Researcher: This site mixes greasy side chains with stretches of polar backbone. Covering the former sheds water favorably, but burying the latter is costly unless hydrogen bonds are replaced. How does a 65-residue minibinder manage both? The target is an intracellular proteinase inhibitor BsuPI domain-containing protein from Paenibacillaceae.

Target sequence: MKYAFILILVFTVACTQTNRVPKEEDFVVTVKAVDESLKSNEGIEIVAGLVNKSKNNIKILHGSPLIHVQIYDEQNKPLISIFAIDQIGIYHNIQPDEFYNADIKSFNGGKRMIKVEKPGKYTLVATASFSIELSGKERKDFKVLSEPVEIIVE

Starting binder: MRATIYKKDGYYIADVELRKNGVAIPFVLRALTERALDRLIRQVAREAGVDYEIIDKDRNYRRKN

Backbone model:
């Protein structure tokens, strides 16, 4: 009965379809303030995430945080950026249309917070930085930017 | 920038408050060694263009760099 075990292997092969190399256009980064009412000198919660817009599951490698947020004033002057990637790599299989928000451990209480001293109009731009392993030992690095998002702080 | 450093759960951790241009952002850095954590703190401060202060909770001292 040698042939009964071959059927099991065929099932596993069927799950490993060949996919093209992902491009930056396969991804969308979004950023927004959680609350509709934003006040100066109070914590403002920001949610940002990476979305896979392709039809394929994509395995990514990234540090912590995955997403850096840049903040600009009304004159488009950069005010501050949330930086830093620790040395600990994280693998994630991001599925089609999955909203991936990986940055819980990069922030106290699991929430990305900012505080601004002055009322005003500000612009947020989020950047996801990650890589994808290709065949061999090759990697493709990605930097994907969100559309600018305006917030109004009272 | 103020970084409060300590060891927890096998990691060296910095609780950071980054302040510039009227904006304040709290966040956390993690590294497997003290030296790697110090490099991350220096890198963040350099990229943000700010001075920083270290408060070492485990050794009860502070230093400015």
């Amino acid at each position: 009965m040698k042939y009964a075990f071959i059927l099991i292997l065929v099932f596993t092969v069927a799950c490993t379809q060949t996919n093209r190399v992902p491009k930056e256009e396969d991804f969308v980064v979004t950023v927004k303030a959680v609350d509709e009412s934003l006040k100066s000198n109070e914590g403002i919660e920001i949610v940002a995430g990476l979305v896979n817009k392709s039809k394929n599951n994509i395995k990514i490698l990234h540090g912590s945080p995955l997403i850096h947020v840049q903040i600009y004033d009304e004159q488009n002057k950069p005010l501050i950026s949330i930086f830093a990637i620790d040395q600990i790599g994280i693998y994630h299989n991001i599925q089609p249309d999955e909203f991936y928000n990986a940055d819980i451990k990069s922030f106290n209480g699991g929430k990305r917070m900012i505080k601004v001293e002055k009322p005003g109009k500000y612009t947020l731009v989020a950047t996801a930085s990650f890589s994808i392993e290709l065949s061999g030992k090759e990697r493709k690095d990605f930097k994907v930017l969100s559309e600018p998002v305006e917030i109004i702080v009272e | 920038m103020r970084a409060t450093i300590y060891k927890k759960d096998g990691y060296y951790i910095a609780d950071v408050e980054l302040r510039k241009n009227g904006v304040a952002i709290p966040f956390v850095l993690r590294a497997l060694t003290e030296r790697a954590l110090d490099r991350l703190i220096r890198q963040v401060a350099r990229e943000a263009g700010v001075d920083y202060e270290i408060i070492d909770k485990d050794r009860n001292y502070r230093r400015k760099n």

Modeller: Every structure and outcome here is an in silico prediction, not a measurement. The binder's third strand makes backbone hydrogen bonds with the target and lies against target Ile80, Ile82, Phe107 and Ile114, while its helix meets target Phe83 and Asp86. Replacements are always in the binder, and residues we mention from 64 upward are the target's. Each mutant is built on the running best and compared with it.

Researcher: What happens with p.Arg19Lys in the second strand and p.Glu47Asn in the helix?

Modeller: Predicted binding is essentially unchanged, so the starting design stays. Lys19 only grazes target Ile80, as arginine does. Asn47 keeps glutamate's contact with target Phe83 and adds a hydrogen bond to its backbone, suggesting that a negative charge is dispensable here.

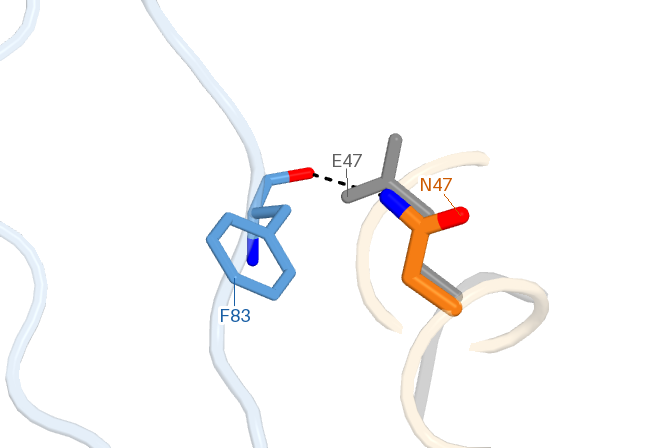
The site of p.Glu47Asn beside target Phe83, with the old side chain gray, the new one orange and target residues blue. The close-ups each come from a single predicted structure, whose polar contacts are dashed; a bond that most other predictions lack is treated as absent in the text.

Researcher: And p.Pro26Met with p.Val28Pro, both in the third strand?

Modeller: This mutant outperforms in silico and becomes the running best. Met26 keeps proline's contact with target Met113, reaches Phe107 and forms a backbone hydrogen bond with Met113, plausibly because it has the backbone NH that proline lacks. Pro28 gives up valine's backbone bond to target Ser106 but rests against Asp103 and Phe107. Binder Tyr6, Asp15 and Leu29 also gain contacts. Neither replacement can be credited alone.

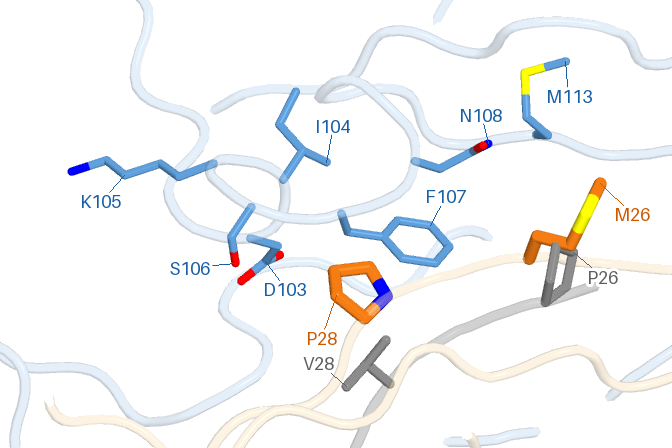
The replacements p.Val28Pro and p.Pro26Met, with target Asp103, Ser106, Phe107 and Met113.

Researcher: What about p.Leu32His in a loop and p.Ala48Pro in the helix?

Modeller: The predicted effect is negative, and both are dropped. Leu32 lies against target Ile88, whereas the more polar histidine finds no stable partner, and binder Tyr11 loses Ile88 too. Pro48 loses alanine's faint contact with target Ser81 and Ile82 and may distort the helix. Either change could be responsible.

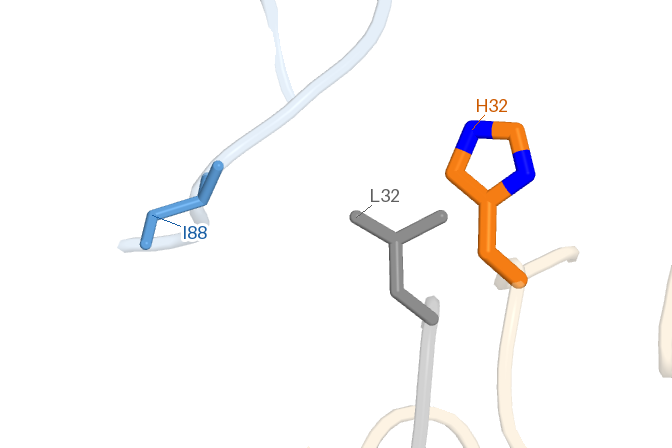
The site of p.Leu32His, with target Ile88.

Researcher: How does p.Gln43Lys, in the helix, fare by itself?

Modeller: The predicted effect is neutral, so Gln43 stays. Both side chains rest on target Ala84, probably through their methylene groups, which would leave the tip free to vary.

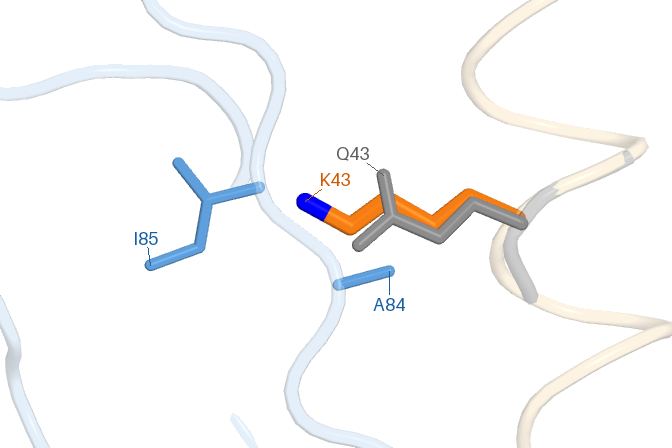
The site of p.Gln43Lys, near target Ala84 and Ile85.

Researcher: Take p.Gly22Leu in the loop before the third strand, with p.Ala24Leu, p.Ile25Val and p.Phe27Ile along that strand.

Modeller: Predicted binding stays about level, and none is kept. Leu22 and Leu24 preserve the backbone bonds to target Glu117 and Lys115 and add side-chain contact with them. Val25 still meets target Ile80 and Ile114, and Ile27 still meets Ile82. Binder Tyr6, Lys20 and Met26 lose contacts, so gains and losses may cancel.

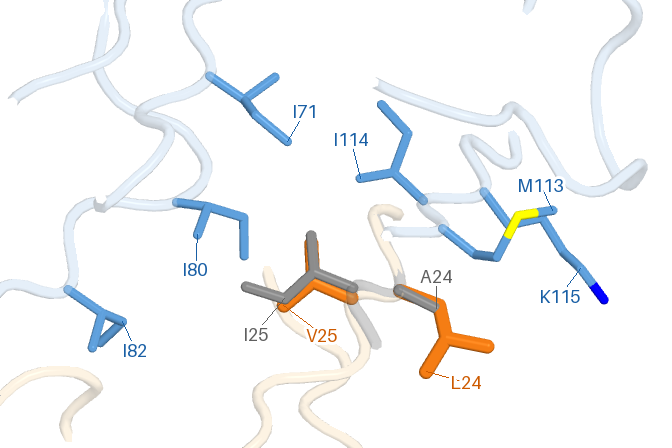
The replacements p.Ile25Val and p.Ala24Leu, with target Ile80, Ile114 and Lys115.

Researcher: What do p.Arg19Tyr and p.Glu47Phe do?

Modeller: The pair is predicted to weaken binding and is discarded. Tyr19 gains a hydrogen bond to target Glu117, which arginine hardly reaches. Phe47 spreads over target Ser81, Ile82 and Phe83, but its ring cannot replace the hydrogen bonds that Glu47 makes in the running best to the backbone of Phe83 and Ala84. That is a plausible cost, though the two changes are not separated.

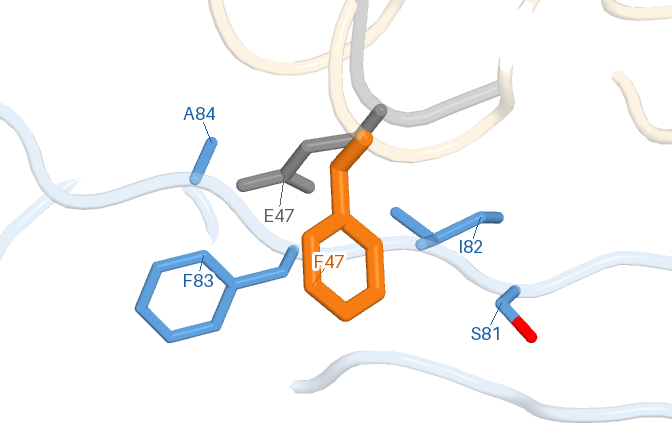
The site of p.Glu47Phe, with target Ser81 through Ala84.

Researcher: And p.Val23Ile, at the start of the third strand?

Modeller: It performs about equally in silico, so valine remains. Isoleucine keeps target Leu79, Ile80 and Val116 but loses Ile71. This hydrophobic cluster seems to accept either branched side chain without rewarding the extra carbon.

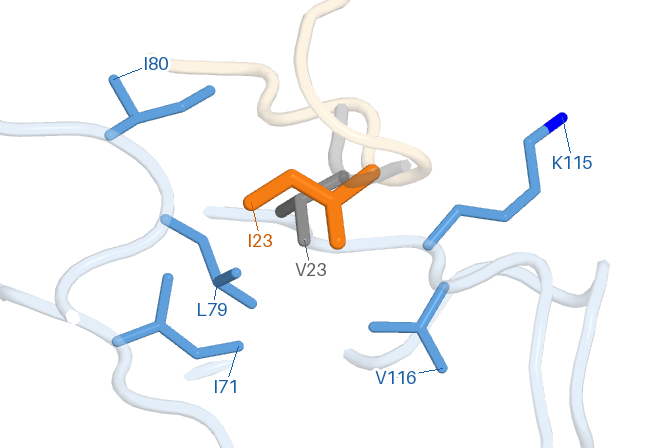
The site of p.Val23Ile among target Ile71, Leu79, Ile80 and Val116.

Researcher: What of p.Arg2Lys in the first strand, with p.Ala24Met, p.Ile25Met and p.Arg30Met in the third?

Modeller: Predicted binding is stronger, and all four enter the running best. Position 2 has no lasting target contact either way. Met24 keeps the backbone bond to target Lys115 and adds packing against it, while Met25 covers Ile80 and Ile114 as isoleucine does. Met30 retains the backbone's bond to target Ser64 but gives up arginine's contacts with Ile88 and Ala102. Binder Lys8 gains target Phe107. Flexible methionines may fit this surface well, but the contacts single out no cause, especially since Leu24 also reaches Lys115 in a neutral mutant.

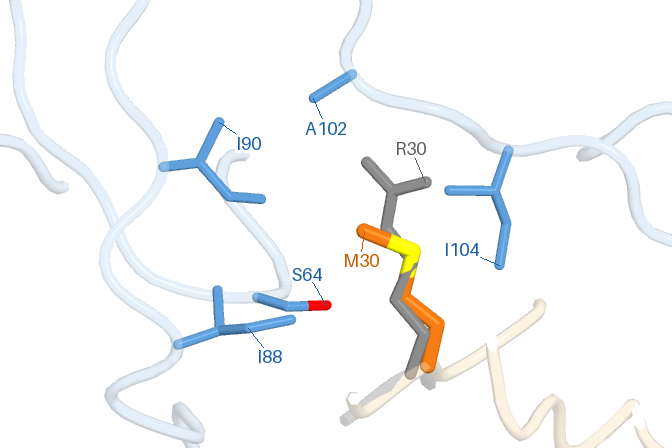
The site of p.Arg30Met, with target Ser64, Ile88 and Ala102.

Researcher: Does p.Thr4Ile, in the first strand, with p.Glu47Gln change anything?

Modeller: Predicted binding hardly moves, and neither is adopted. Position 4 has no persistent target contact with either side chain. Gln47 keeps the hydrogen bond and packing at target Phe83 while losing both at Ala84. As with asparagine, a neutral amide appears adequate.

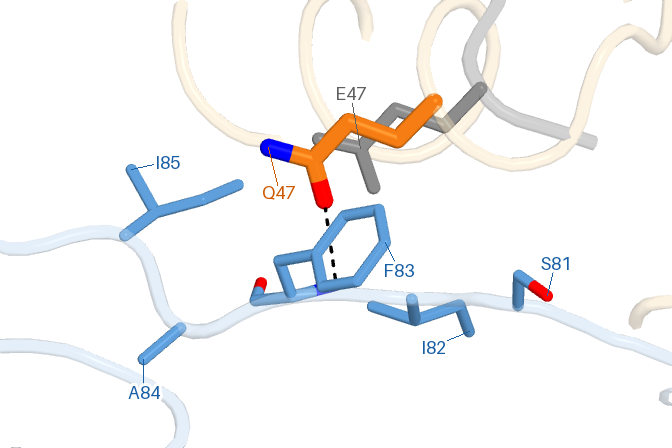
The site of p.Glu47Gln, with target Phe83 and Ala84.

Researcher: How about p.Ile13Asn in the second strand, together with p.Gly22Tyr, p.Met30Leu and p.Leu32Tyr?

Modeller: This mutant underperforms in silico, leaving the running best as it is. Asn13 loses isoleucine's packing against target Ile104 and Ser106. Tyr22 keeps its backbone bond and adds contact with target Leu79, Glu117, Lys118 and Tyr122, but neighboring binder Asn21 and Val23 lose packing. Leu30 and Tyr32 preserve the contacts with target Ser64 and Ile88, respectively. The lost hydrophobic cover may outweigh what Tyr22 adds.

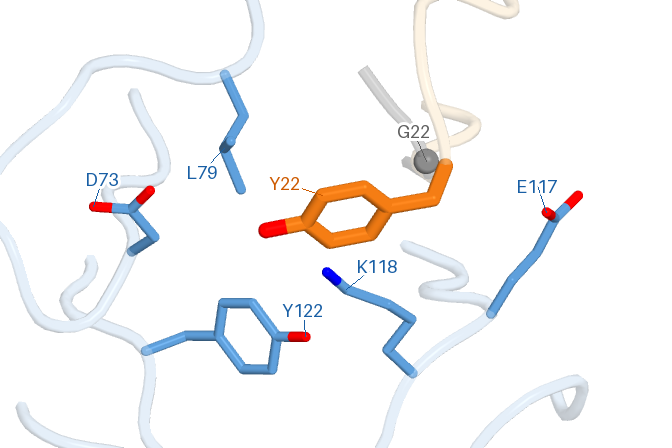
The site of p.Gly22Tyr, with target Leu79, Glu117, Lys118 and Tyr122.

Researcher: Consider p.Leu18Phe and p.Lys20Glu in the second strand, plus p.Met25Val and p.Met26Ile.

Modeller: It is expected to be a weaker binder and is set aside. Phe18 keeps target Ile82 but loses Ile80, and the shorter Val25 keeps Ile80 but loses Ile114. Ile26 holds Met113 as methionine does. Glu20 stays on target Ile80 and adds hydrogen bonds to Ser81, while binder Leu40 loses Ala84 and Ile85. The new polar bonds may not repay the lost packing, though Val25 is tolerated in an earlier combination.

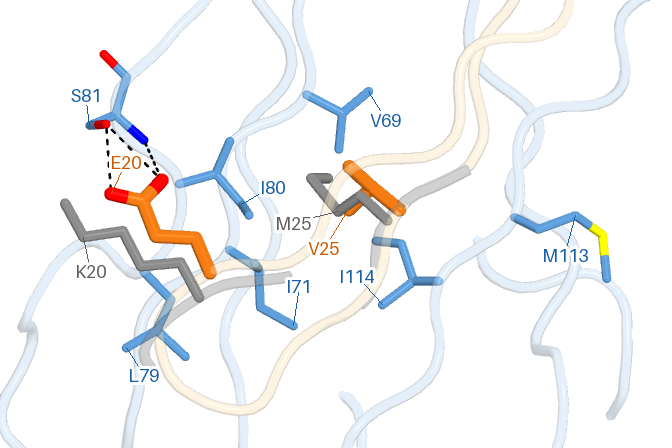
The replacements p.Met25Val and p.Lys20Glu, with target Ile80, Ser81 and Ile114.

Researcher: What follows from p.Tyr6Ile in the first strand and p.Asn21Ile in the loop, with p.Gly22Ile and p.Met26Phe?

Modeller: Predicted binding is much weaker, and nothing is kept. The mutant has no reliable placement on the target, so its contacts are unknown. In the running best, Tyr6 and Asn21 hydrogen-bond to the backbone of target Phe107 and Leu79, which isoleucine side chains cannot do. Gly22 and Met26 pair with target Glu117 and Met113, and bulkier residues might disturb that pairing. These remain conjectures.

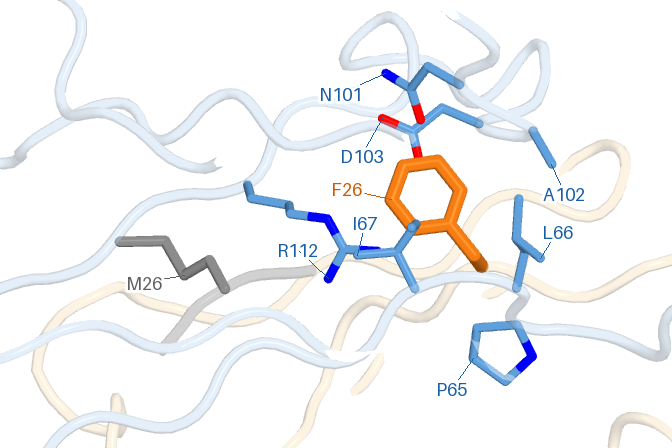
The replacement p.Met26Phe laid onto the earlier design's pose, with target Pro65, Asp103 and Arg112.

Researcher: And p.Phe27Trp alone?

Modeller: It is predicted to strengthen binding and joins the running best. Phe27 only brushes target Lys111 and Arg112, whereas tryptophan settles against Ile82 and Arg112. The larger indole probably bridges the gap, offering a broad face to both an aliphatic side chain and an arginine. Contacts shift elsewhere too, with binder Ile13 gaining target Phe107 and Met25 gaining Ile71, but the benefit traces to this one replacement.

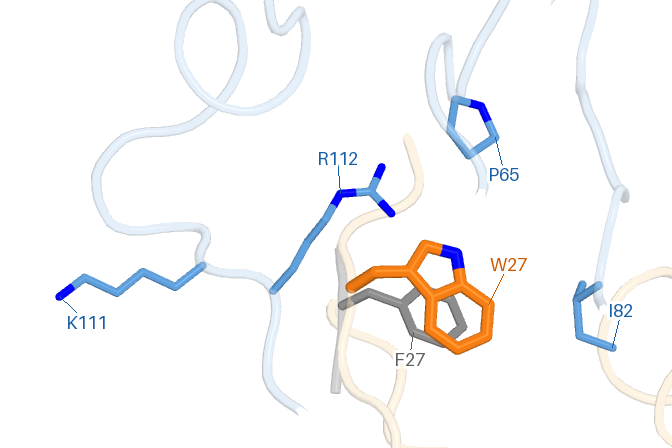
The site of p.Phe27Trp, with target Ile82, Lys111 and Arg112.

Researcher: What about p.Asn21Asp, p.Met26Phe, p.Trp27Lys and p.Met30Arg?

Modeller: The predicted effect is strongly negative, so the running best stands. Asp21 loses the hydrogen bond to target Leu79, perhaps because it lacks asparagine's side-chain donor. Lys27 keeps Ile82 but loses Arg112, whose charge may repel it. Arg30 trades target Ser64 for Ile88, while Phe26 preserves the Met113 contacts. The blame cannot be divided among them.

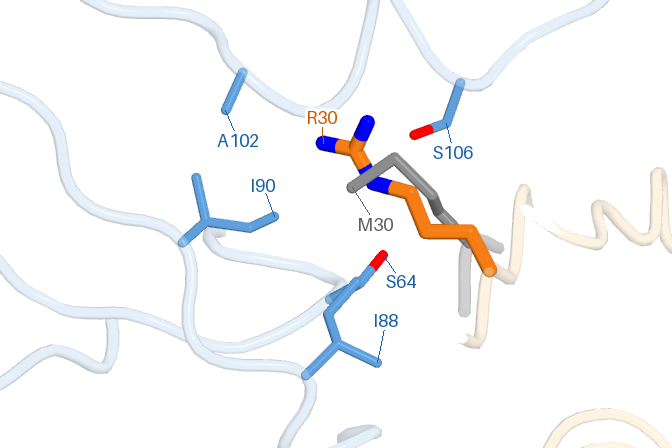
The site of p.Met30Arg, with target Ser64 and Ile88.

Researcher: How does p.Glu47Arg do on its own?

Modeller: Predicted binding is weaker, and glutamate stays. Glu47 lies against target Ile82 and Ala84 and hydrogen-bonds to the backbone of Phe83 and Ala84. Arginine engages only Phe83. So do the tolerated asparagine and glutamine in earlier designs, so the contacts alone do not explain the drop. Arginine's length or positive charge may suit this loop poorly.

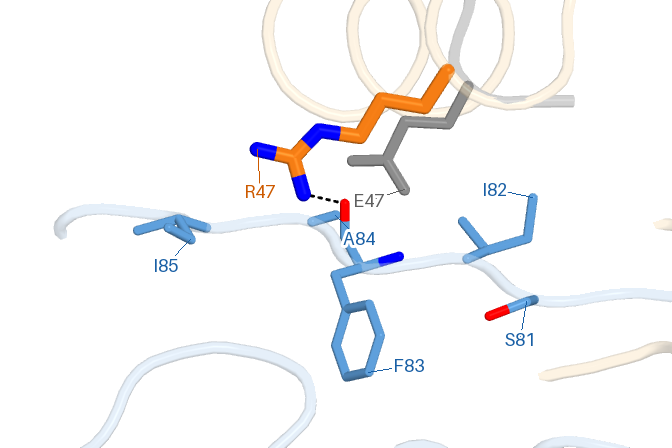
The site of p.Glu47Arg, with target Ile82, Phe83 and Ala84.

Researcher: Suppose we combine p.Leu18Trp, p.Arg19Thr, p.Gly22Tyr and p.Pro28Arg.

Modeller: The mutant underperforms badly in silico and is dropped. Its position on the target is too uncertain to read contacts from. Threonine would remove the like-charge pairing of Arg19 with target Lys115. However, Trp18 might crowd target Ile80 and Ile82, Tyr22 might strain the loop by Glu117, and Arg28 removes the rigid proline resting on Asp103.

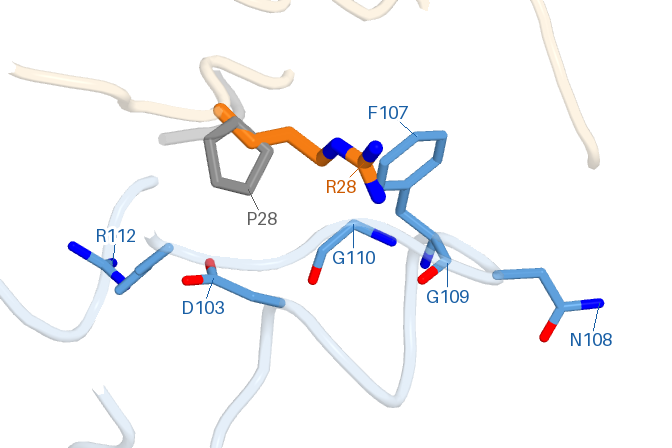
The replacement p.Pro28Arg laid onto the earlier design's pose, with target Asp103, Phe107 and Arg112.

Researcher: And p.Lys8Thr in the first strand, with p.Lys20Tyr, p.Asn21Leu and p.Met24Ala?

Modeller: This is expected to be a far weaker binder, and it is not carried forward. No dependable bound arrangement emerges. In the running best, Lys8 touches target Asn108, Lys20 skims Leu79 and Ile80, and Met24 lies along Lys115. Shortening positions 8 and 24 could cost packing, and leucine cannot supply Asn21's hydrogen bond to Leu79, but no cause is isolated.

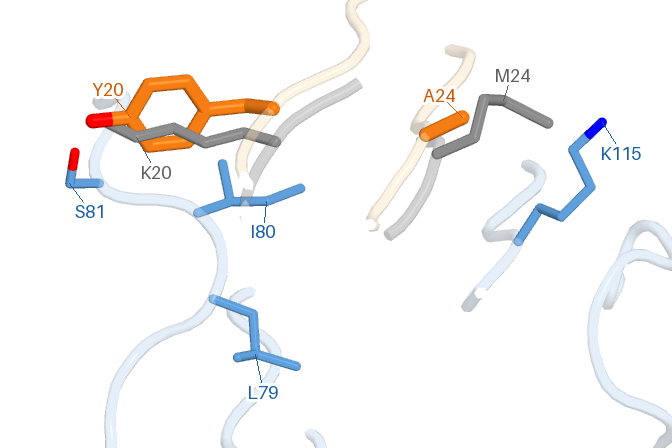
The replacements p.Met24Ala and p.Lys20Tyr, with target Leu79, Ile80 and Lys115.

Researcher: What do p.Leu18Ile and, in the helix, p.Leu40Val give?

Modeller: Together they are predicted to weaken binding, so both leucines stay. Ile18 keeps target Ile82 but loses Ile80. Leu40 covers target Ala84, Ile85 and Asp86, whereas valine makes only glancing contact with that loop. Both replacements branch closer to the backbone and probably lack leucine's reach.

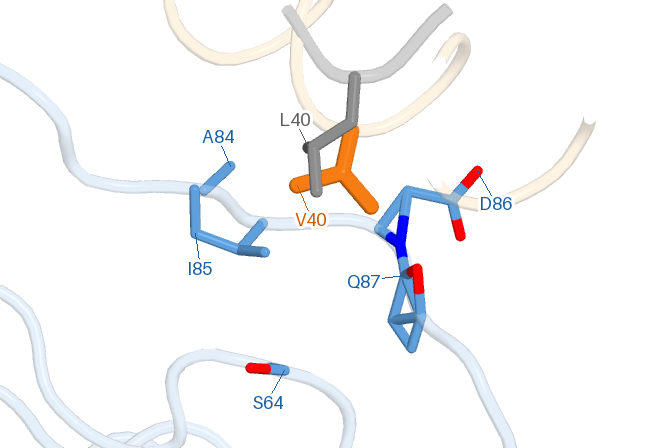
The site of p.Leu40Val, with target Ala84, Ile85 and Asp86.

Researcher: Which design is best overall?

Modeller: The one carrying p.Arg2Lys, p.Ala24Met, p.Ile25Met, p.Pro26Met, p.Phe27Trp, p.Val28Pro and p.Arg30Met. Its predicted binding is much stronger than the starting design's, and its interface is modelled with confidence.

Final binder: MKATIYKKDGYYIADVELRKNGVMMMWPLMALTERALDRLIRQVAREAGVDYEIIDKDRNYRRKN

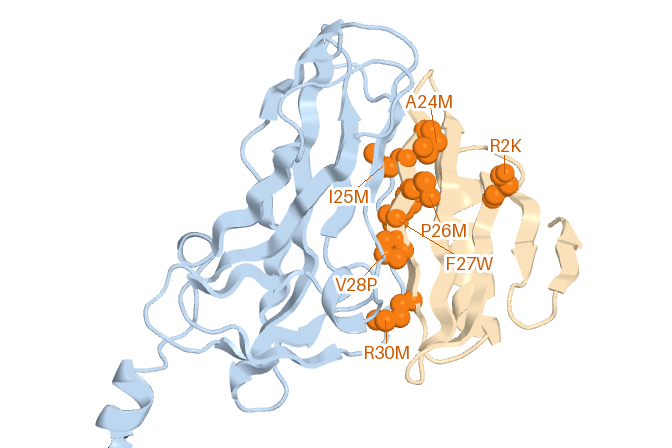
The whole final complex, with the target pale blue, the binder pale orange and side chains that differ from the start as orange spheres.

Researcher: So what does this target want from a binder?

Modeller: The predictions favor backbone pairing of binder positions 22, 24 and 26 with target Glu117, Lys115 and Met113, supported by hydrophobic side chains. Leu18, Val23 and Met25 cover the cluster around target Ile80, with isoleucine also acceptable at 23. Leu32 covers Ile88, and Leu40 reaches the Ala84 loop. Tryptophan at 27, spanning target Ile82 and Arg112, is the clearest single gain. Pro28 and the methionines have support only in combination.

They also favor polar side chains facing the target's loop backbone: asparagine at 21, and glutamate or a neutral amide at 47. They disfavor arginine at 47. Proline at 26, phenylalanine at 47 and departures from Leu18 or Asn21 also look best avoided, although that evidence comes from combined replacements.